The target is a bacterial GDP-mannose-dependent alpha-(1-6)-phosphatidylinositol monomannoside mannosyltransferase.

Target sequence: MRVAVVHDWLTVYGGAERVLEQILKLYPDADLYSVIDFFPSDLRSHLLDKKAKTTFIQKIPLSKRLYPYLLPLMPFAIEQLDLSKYDLVISSSYAVAKGVITNPDQLHICYCHSPMRYAWDLQSQYLKKKGDLMARFVFHKMRGWDLRSSFRVDRFIANSHFVARRIEKVYRRKAEVISPPVDLSSFPLQKEKEEYYVTSGRMVTYKKLDLLIKAFRRLPEKKLVVIGDGPLRKKMEKLATKNVEFLGGVSEEVLSEKLGKARAYLFAGVEDFGIAPLEAQSTGTPVIAFGKGGVWETCQDTGHFFVSQTEEGVIDAIRDFEATPSVSPEACRENAERFSIKQFQTQFQNFVERCVNR

Starting minibinder sequence: MLLYIFNYEDNEEFNKILKEFRKENKEALKNVSDDDEDLKRLYRFVKIYLQAIKDYREGSENSDEAFFILILIFIINF

Predicted complex (target, then binder):
């Protein structure tokens, strides 16, 4: 069976790419396709040292830096991929990868990280100024193409029940839920905890790091460690007080140690799945999170949730967490084991086999 | 993502990248094979497109023209 794997763009090794990595490991002879491939050379082993076949967008000068502005060209670009020689096409998509063209004799399975999220359910969070006619027009047009591209998918997989509900709402399609893998061996159980709180991830608006920083401004006796980087880093550093420490991007070993020794892992945003909270639980660290999205589904029995997405909600959740007996490190680890790499691989392979044998 | 097109907080960074892009794009155009008109058209189009983003963001004299250019690009591509 000849397999192609299609990913939106290859520029970072993030949560979506961790899923892609495991798909490639299940199909090691697959050809890899993407709009662009600027994946870091020192991380290429995570893609089995594969180089993607790309689109004309790769040829555009400075496309490594400019690709976020080139999204309007990507629907057309992805359609230019000639996938006709493959029996199975697996798309890993949160933008355009599902929009590939296939023949009736080909099977197209899409692992959907999200419908175009900001076009459908986060528009107000991304539009800063009312009356921005151009942005509203663009999102209107993007929704049209996103919907039409969903017709090109034979079977959907969602990364969570949260995303499965979005796929049903937006595309009117049923999706199999297969949660992203957590590499439990990279995040071993750590029973001894220090007094600091930790958060991690890319510093972008929808992650709501600002709520955590504002909360810790009002909790000067508590320490917050922030791991990660992103466009908002300088703004967040200016907002922060002395009890907030920014570590930037760190090695996986340092990440594991900082997660594992933390009193709790904090998340105030909404994500489709959220691998980082499960990495924290793999180390035995409790999670305190806004009770919506992927973390609600994966950590419901072991997480501490707040219902108001405000700095007051974060403060109250921390105080309630400190006032109650903590979930044990072992219980946190046991929950994370439900999302092991082995569980992902088994579920994914069984699903594909069911699709192929029908 | 399209968030970047409408994220006015990055204007300084975008203008720096655009200036560098124009230099590299001009050089790239010189190195395209004479019979590869599609690649030449792509490079010229990307220059027009990115300039339209800049003009629209800044509200320059050309901002209405830039608005029209961007509308047409999105109609064609979506």
């Amino acid at each position: 069976m000849r397999v192609a794997v299609v990913h939106d763009w290859l520029t970072v090794y993030g949560g979506a790419e961790r899923v892609l990595e495991q798909i490639l490991k299940l199909y090691p002879d697959a050809d890899l396709y993407s709009v662009i491939d600027f994946f870091p050379s020192d991380l290429r082993s995570h893609l089995l040292d594969k180089k993607a076949k790309t689109t004309f967008i790769q040829k555009i000068p400075l496309s490594k830096r400019l690709y976020p502005y080139l999204l309007p060209l990507m629907p057309f670009a992805i359609e230019q991929l000639d996938l006709s020689k493959y029996d199975l096409v697996i798309s890993s998509s949160y933008a355009v990868a599902k929009g590939v063209i296939t023949n009736p004799d080909q099977l197209h399975i899409c692992y959907c990280h999200s419908p175009m999220r900001y076009a459908w359910d986060l528009q107000s969070q991304y539009l800063k100024k009312k009356g921005d006619l151009m942005a509203r027009f663009v999102f209107h047009k993007m929704r049209g193409w996103d919907l039409r591209s969903s017709f090109r998918v034979d079977r959907f997989i969602a990364n969570s029940h949260f995303v499965a509900r979005r796929i049903e709402k937006v595309y009117r399609r049923k999706a199999e839920v297969i949660s992203p893998p957590v590499d439990l061996s990279s995040f071993p159980l750590q029973k001894e905890k220090e007094e600091y709180y930790v958060t991690s991830g890319r510093m972008v608006t929808y992650k709501k790091l600002d709520l955590l920083i504002k909360a810790f401004r009002r909790l000067p006796e508590k320490k917050l460690v922030v791991i990660g980087d992103g466009p908002l880093r300088k703004k967040m550093e200016k907002l922060a007080t002395k009890n907030v420490e920014f570590l930037g991007g760190v090695s996986e070993e340092v990440l594991s140690e900082k997660l594992g020794k933390a009193r709790a892992y904090l998340f105030a945003g909404v994500e489709d799945f959220g691998i980082a909270p499960l990495e924290a639980q793999s180390t035995g660290t409790p999670v305190i999170a806004f009770g919506k999205g992927g973390v609600w589904e994966t950590c419901q029995d072991t997480g501490h949730f707040f219902v108001s997405q405000t700095e007051e909600g974060v403060i109250d959740a921390i105080r309630d967490f400190e006032a109650t007996p903590s979930v044990s490190p072992e219980a946190c680890r046991e929950n994370a084991e439900r999302f092991s790499i082995k569980q992902f691989q088994t579920q994914f392979q069984n699903f594909v086999e069911r699709c192929v044998n029908r | 993502m399209l968030l970047y097109i409408f994220n006015y907080e990055d204007n300084e960074e975008f203008n720096k990248i655009l200036k560098e892009f124009r230099k590299e794009n001009k050089e790239a155009l010189k190195n395209v094979s004479d019979d590869d008109e599609d690649l030449k058209r792509l490079y010229r189009f990307v220059k027009i497109y990115l300039q339209a983003i800049k003009d629209y963001r800044e509200g320059s004299e050309n901002s209405d023209e830039a608005f029209f250019i961007l509308i047409l690009i999105f109609i064609i591509n979506f």

All the structures and binding outcomes here come from computation, not from measurement.

Carrying F6Y and F45I, the binder is predicted to bind far worse than the starting design, which serves as the reference. Binder F6 lies against target M134, A135 and V138, and F45 against target L73. The variant cannot be placed reliably on the target. A hydroxyl added among nonpolar groups, or the loss of a broad ring, could be responsible.

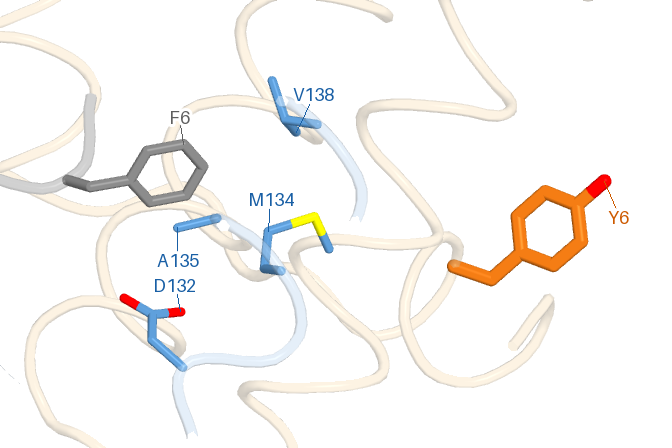
F6Y overlaid on the reference pose near target D132, M134, A135 and V138, with the old side chain gray, the new one orange and target residues blue. Each close-up shows one of several predicted models, with close polar atoms joined by dashes; the text follows the consensus of the predictions, so the two can differ.

The next variant combines I5V, E13P, F67W and F74L, and its predicted hold on the target is much looser. No dependable pose emerges. Binder I5 and F74, which both meet target P72, shrink, while F67 grows beside target L133 and M134. Proline may also disrupt the binder's first helix, so several causes are plausible.

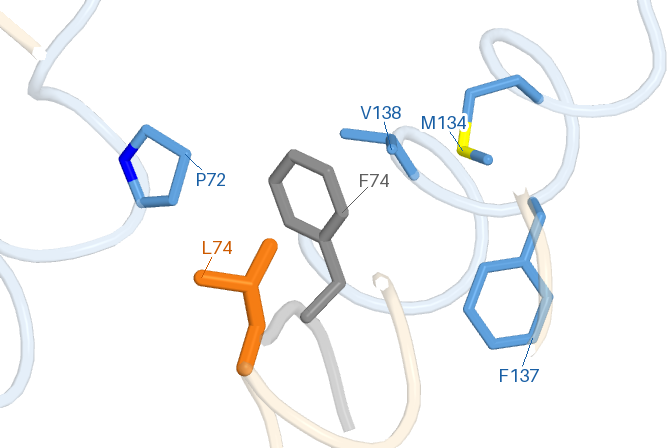
F74L overlaid on the reference pose, with target P72, M134, F137 and V138.

In terms of predicted binding, L3Y with R57E is a large step backward. Binder L3 only grazes target Y126, and R57 only grazes target Y69. Such marginal contacts do not explain why the variant has no convincing pose.

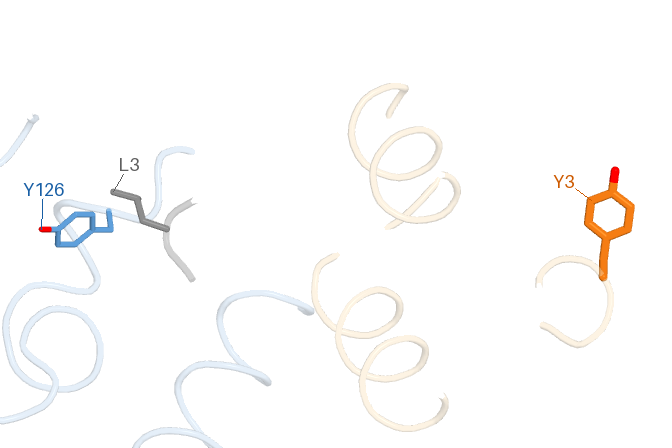
L3Y overlaid on the reference pose, beside target Y126.

The computed affinity of the F67R, F74Y variant is lower than the reference's. In the binder's third helix, F67 covers target L133 and M134, whereas arginine hardly reaches M134. Y74 keeps the old ring's partners, target P72, M134, F137 and V138. Lost nonpolar contact at 67 may contribute, but binder D10 also loses its hydrogen bond to target Y69.

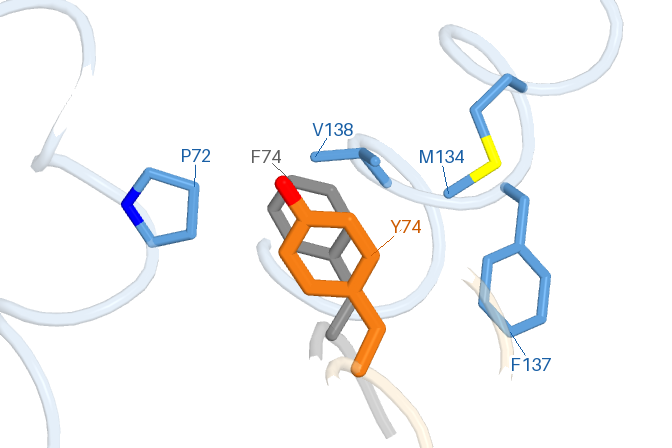
F74Y among target P72, M134, F137 and V138.

With Y4R and Y43H, the binder is expected to bind about as well as the reference, which stays in place. Binder R4 still rests against target P68 and Y69, as a long, partly aliphatic side chain can. H43 keeps contact with target P61 but drops the hydrogen bond to the backbone of target K59, suggesting that this bond is dispensable.

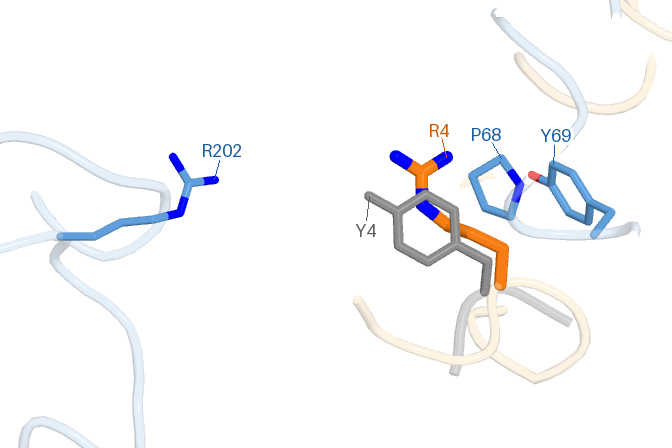
Y4R with target P68, Y69 and R202.

The mutations A28Y, L42K, Y43W and L50A greatly loosen the modelled grip, leaving the pose uncertain. In the binder's second helix, L42 touches target F56 and I60, and L50 touches target L66. Putting a charge at one and trimming the other probably suits this greasy surface poorly, though the bulkier rings near target P61 could also matter.

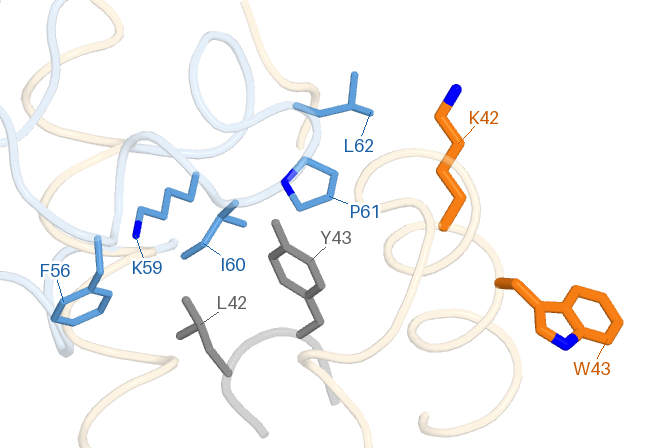
Y43W and L42K overlaid on the reference pose, with target F56, K59, I60, P61 and L62.

Together, E20R, F21R, L39F and F78L are a major setback for predicted binding, with no trustworthy pose. Binder E20 forms a salt bridge with target R65, so arginine there likely brings repulsion. F21R puts a charge where a ring met target P61 and L66. The size changes at binder 39, beside target K59, and 78, beside target P75 and M142, cannot be judged separately.

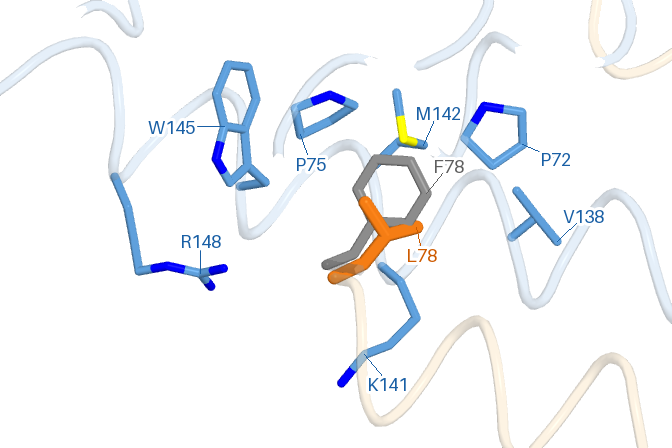
F78L with target P72, P75, V138, K141, M142, W145 and R148.

For L2W with Y43D, affinity is computed to be far below the reference's, and the binder finds no clear placement. Binder L2 only skims target P68 and L71. Aspartate at 43 removes the ring against target P61, which histidine preserved, but the bulky tryptophan could equally be at fault.

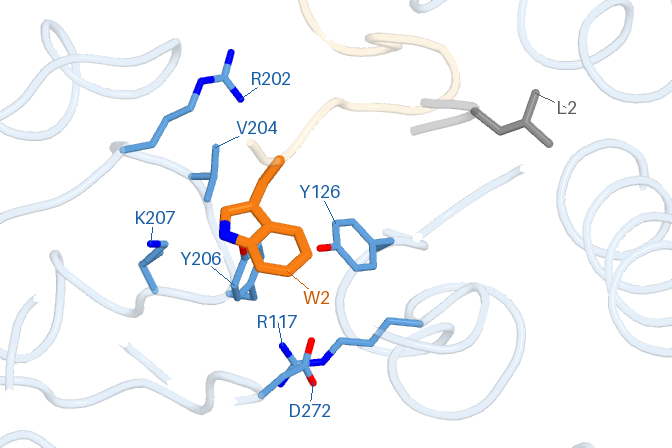
L2W overlaid on the reference pose, with target residues including R117, Y126, R202 and Y206.

Carrying Y4K, I17L, I71M and F78L, the binder is predicted to bind much more weakly. Y4K removes a ring from target P68 and Y69. The others exchange hydrophobic side chains facing target L66, M134 and P75, respectively. With no reliable pose, the contacts single out no cause.

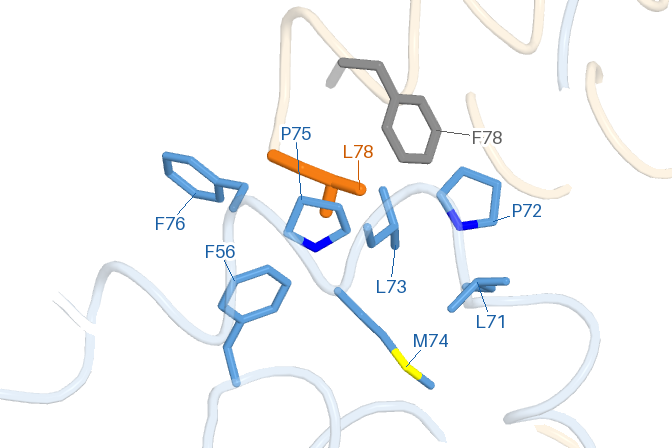
F78L overlaid on the reference pose, near target F56 and L71 through F76.

Introducing L3M, E20Q, E24N and L39V makes the expected hold far looser, again without a credible pose. Binder Q20 cannot keep the salt bridge to target R65, while positions 24 and 39 offer shorter side chains to target L62 and K59. These losses may add up; L3 makes little contact to begin with.

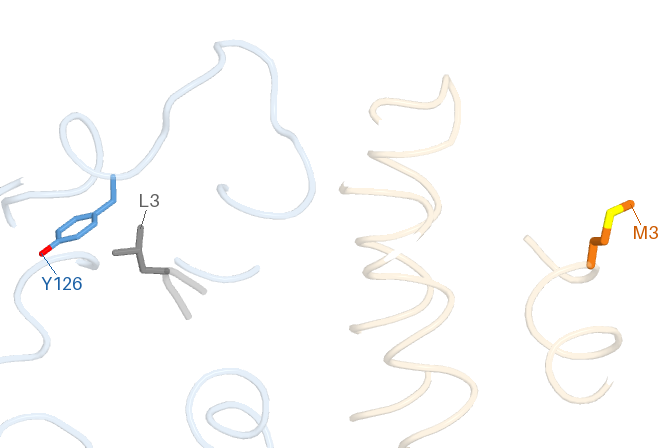
L3M overlaid on the reference pose, next to target Y126.

For modelled binding, F21M with L42A is a steep decline. Binder M21 keeps target L66 but loses P61, and A42 keeps target F56 but loses I60. Binder I5 and N25 also slip away from target P72 and P61. The smaller side chains seem to cover the target's 60–62 loop too thinly.

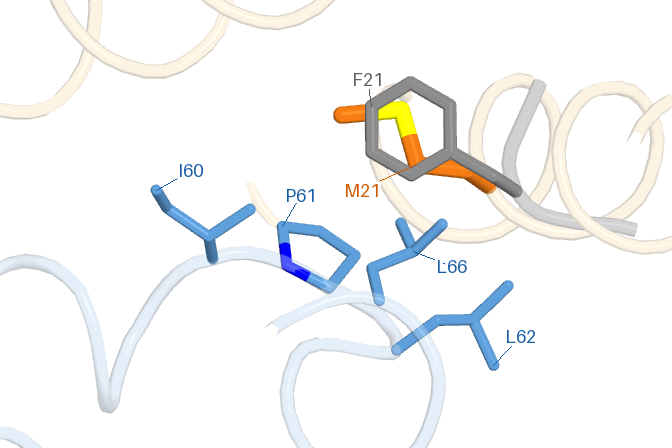
F21M with target I60, P61, L62 and L66.

The I71M, N77V variant has a higher predicted affinity and becomes the reference. Binder M71 meets target M134 and F137, as isoleucine did. V77 keeps target P72 but loses L73, and binder F78 loses target W145. Since no contact is gained, the benefit may come from replacing a polar amide in nonpolar surroundings, or from methionine's flexible fit.

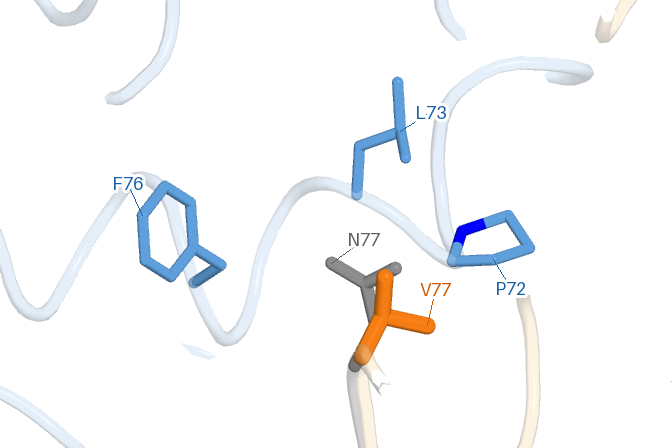
N77V beside target P72, L73 and F76.

With N25E, A28Y, L39W and L70I, the binder is expected to bind worse than this new reference. Binder E25 leaves target P61 while Y28 moves against it, W39 adds target F56 to its contact with K59, and I70 stays on target M134. Elsewhere, binder I5 loses target P72 and Y49 loses target L70. The larger rings may be shifting the fit more than improving it.

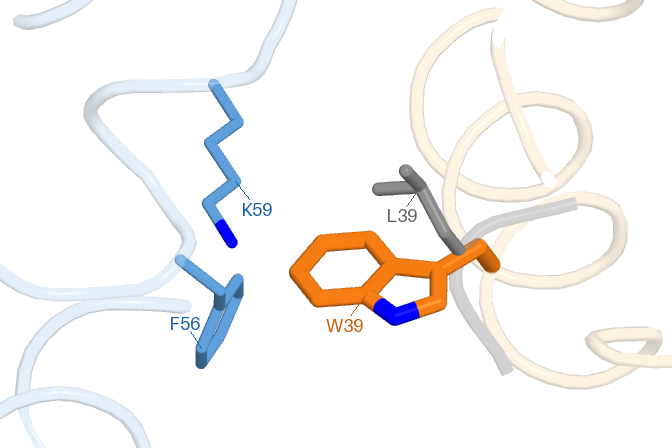
L39W with target F56 and K59.

Combining I17L, R22D, F74Y and F78L tightens the predicted hold, and this variant becomes the reference. Binder L17 now reaches target R65 as well as L66, while position 22 has no lasting target contact before or after. Y74 and L78 retain their predecessors' partners, including the backbone hydrogen bond from binder 78 to target R148. Binder Y49 and V77 gain target L73, although L42 loses target I60 and Y43 its bond to target K59.

No single mutation can take the credit. I17L, F74Y and F78L all appeared in variants with weaker predictions, which shows that a group's outcome is not a verdict on each member.

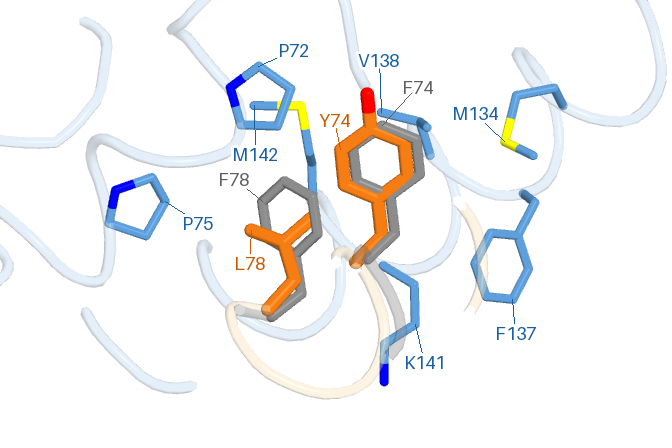
F78L and F74Y with target P72, P75, M134, F137, V138, K141 and M142.

In terms of computed binding, the set L3F, F14Q, G59S and L78D is a large step backward. Binder D78 forms salt bridges with target K141 and R148 but gives up P72, P75 and M142. Q14 hydrogen-bonds to target Y69 as binder D10 stops doing so. F3 moves from target F139 to Y126, and position 59 stays clear of the target. The new polar pairings apparently do not repay the lost hydrophobic cover.

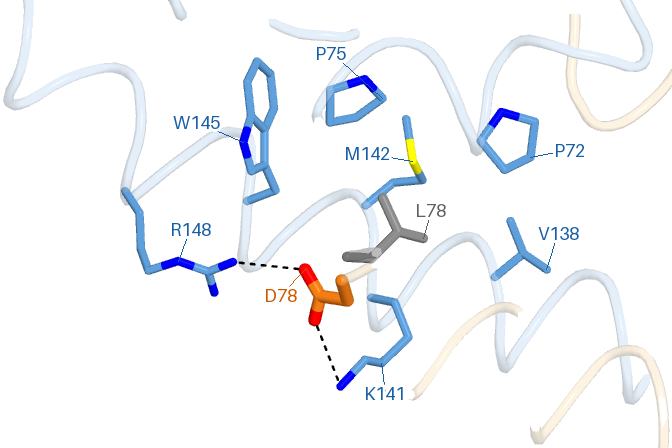
L78D with target P72, P75, V138, K141, M142, W145 and R148.

The predicted affinity of the F67K, I75S variant is about the same as the reference's. Binder K67 keeps target M134 but loses L133, and S75 only brushes target F137 and K141. Gains by binder L42 at target I60 and V77 at target F76 may compensate. Lysine, unlike the earlier arginine, stays against M134, so charge alone seems not to be a problem at 67.

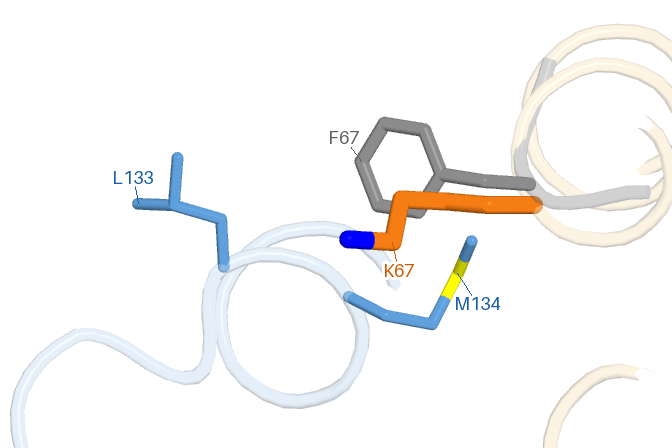
F67K beside target L133 and M134.

Carrying L3E and I75S, the binder is predicted to bind much like the reference, which is retained. Binder E3 trades target F139 for Y126, S75 again largely withdraws from target F137, and Y43 regains its bond to target K59. Neither position appears to need a hydrophobic side chain.

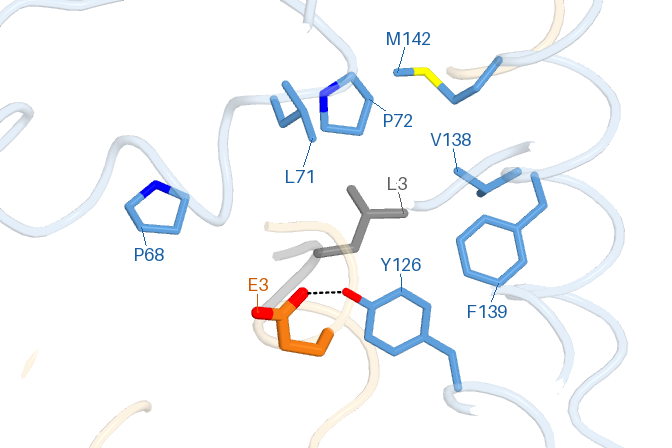
L3E with target P68, L71, P72, Y126, V138, F139 and M142.

The best design overall carries I17L, R22D, I71M, F74Y, N77V and F78L. It has a confidently modelled interface and is predicted to bind far better than the starting design.

Final sequence: MLLYIFNYEDNEEFNKLLKEFDKENKEALKNVSDDDEDLKRLYRFVKIYLQAIKDYREGSENSDEAFFILMLIYIIVL

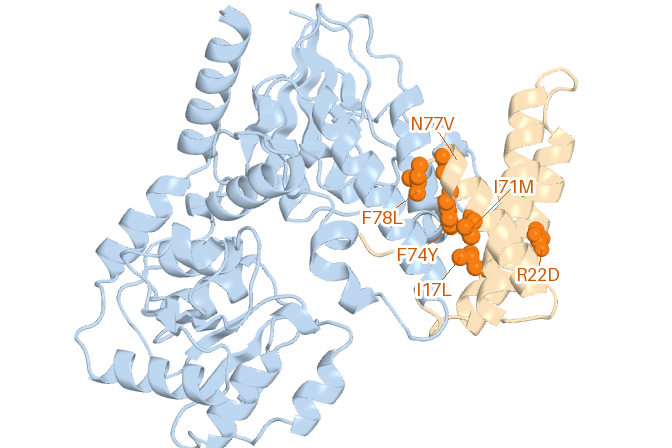
The final complex, with the target pale blue, the binder pale orange and the side chains that differ from the start as orange spheres.

The predictions favor broad hydrophobic coverage of this target. Around target F56, I60, P61 and L66, they favor substantial nonpolar side chains at binder 17, 21, 42, 46 and 50, with a ring at 43. Target Y69 and L73 are met by aromatics at binder 14, 45 and 49. Around target P72, P75, M134, F137, V138 and M142, the favored set is phenylalanine at binder 6, methionine at 71, an aromatic at 74, valine at 77 and leucine at 78. The polar links that persist are binder E20 to target R65, D10 and Y49 to target Y69, and the backbone of 78 to target R148.

Binder positions 3, 4, 67 and 75 can accept some polar residues. Although the mutations were never tried singly, the predictions argue against shrinking 21 and 42 together, placing charges at 21, 42 or 78, and removing the acid at 20.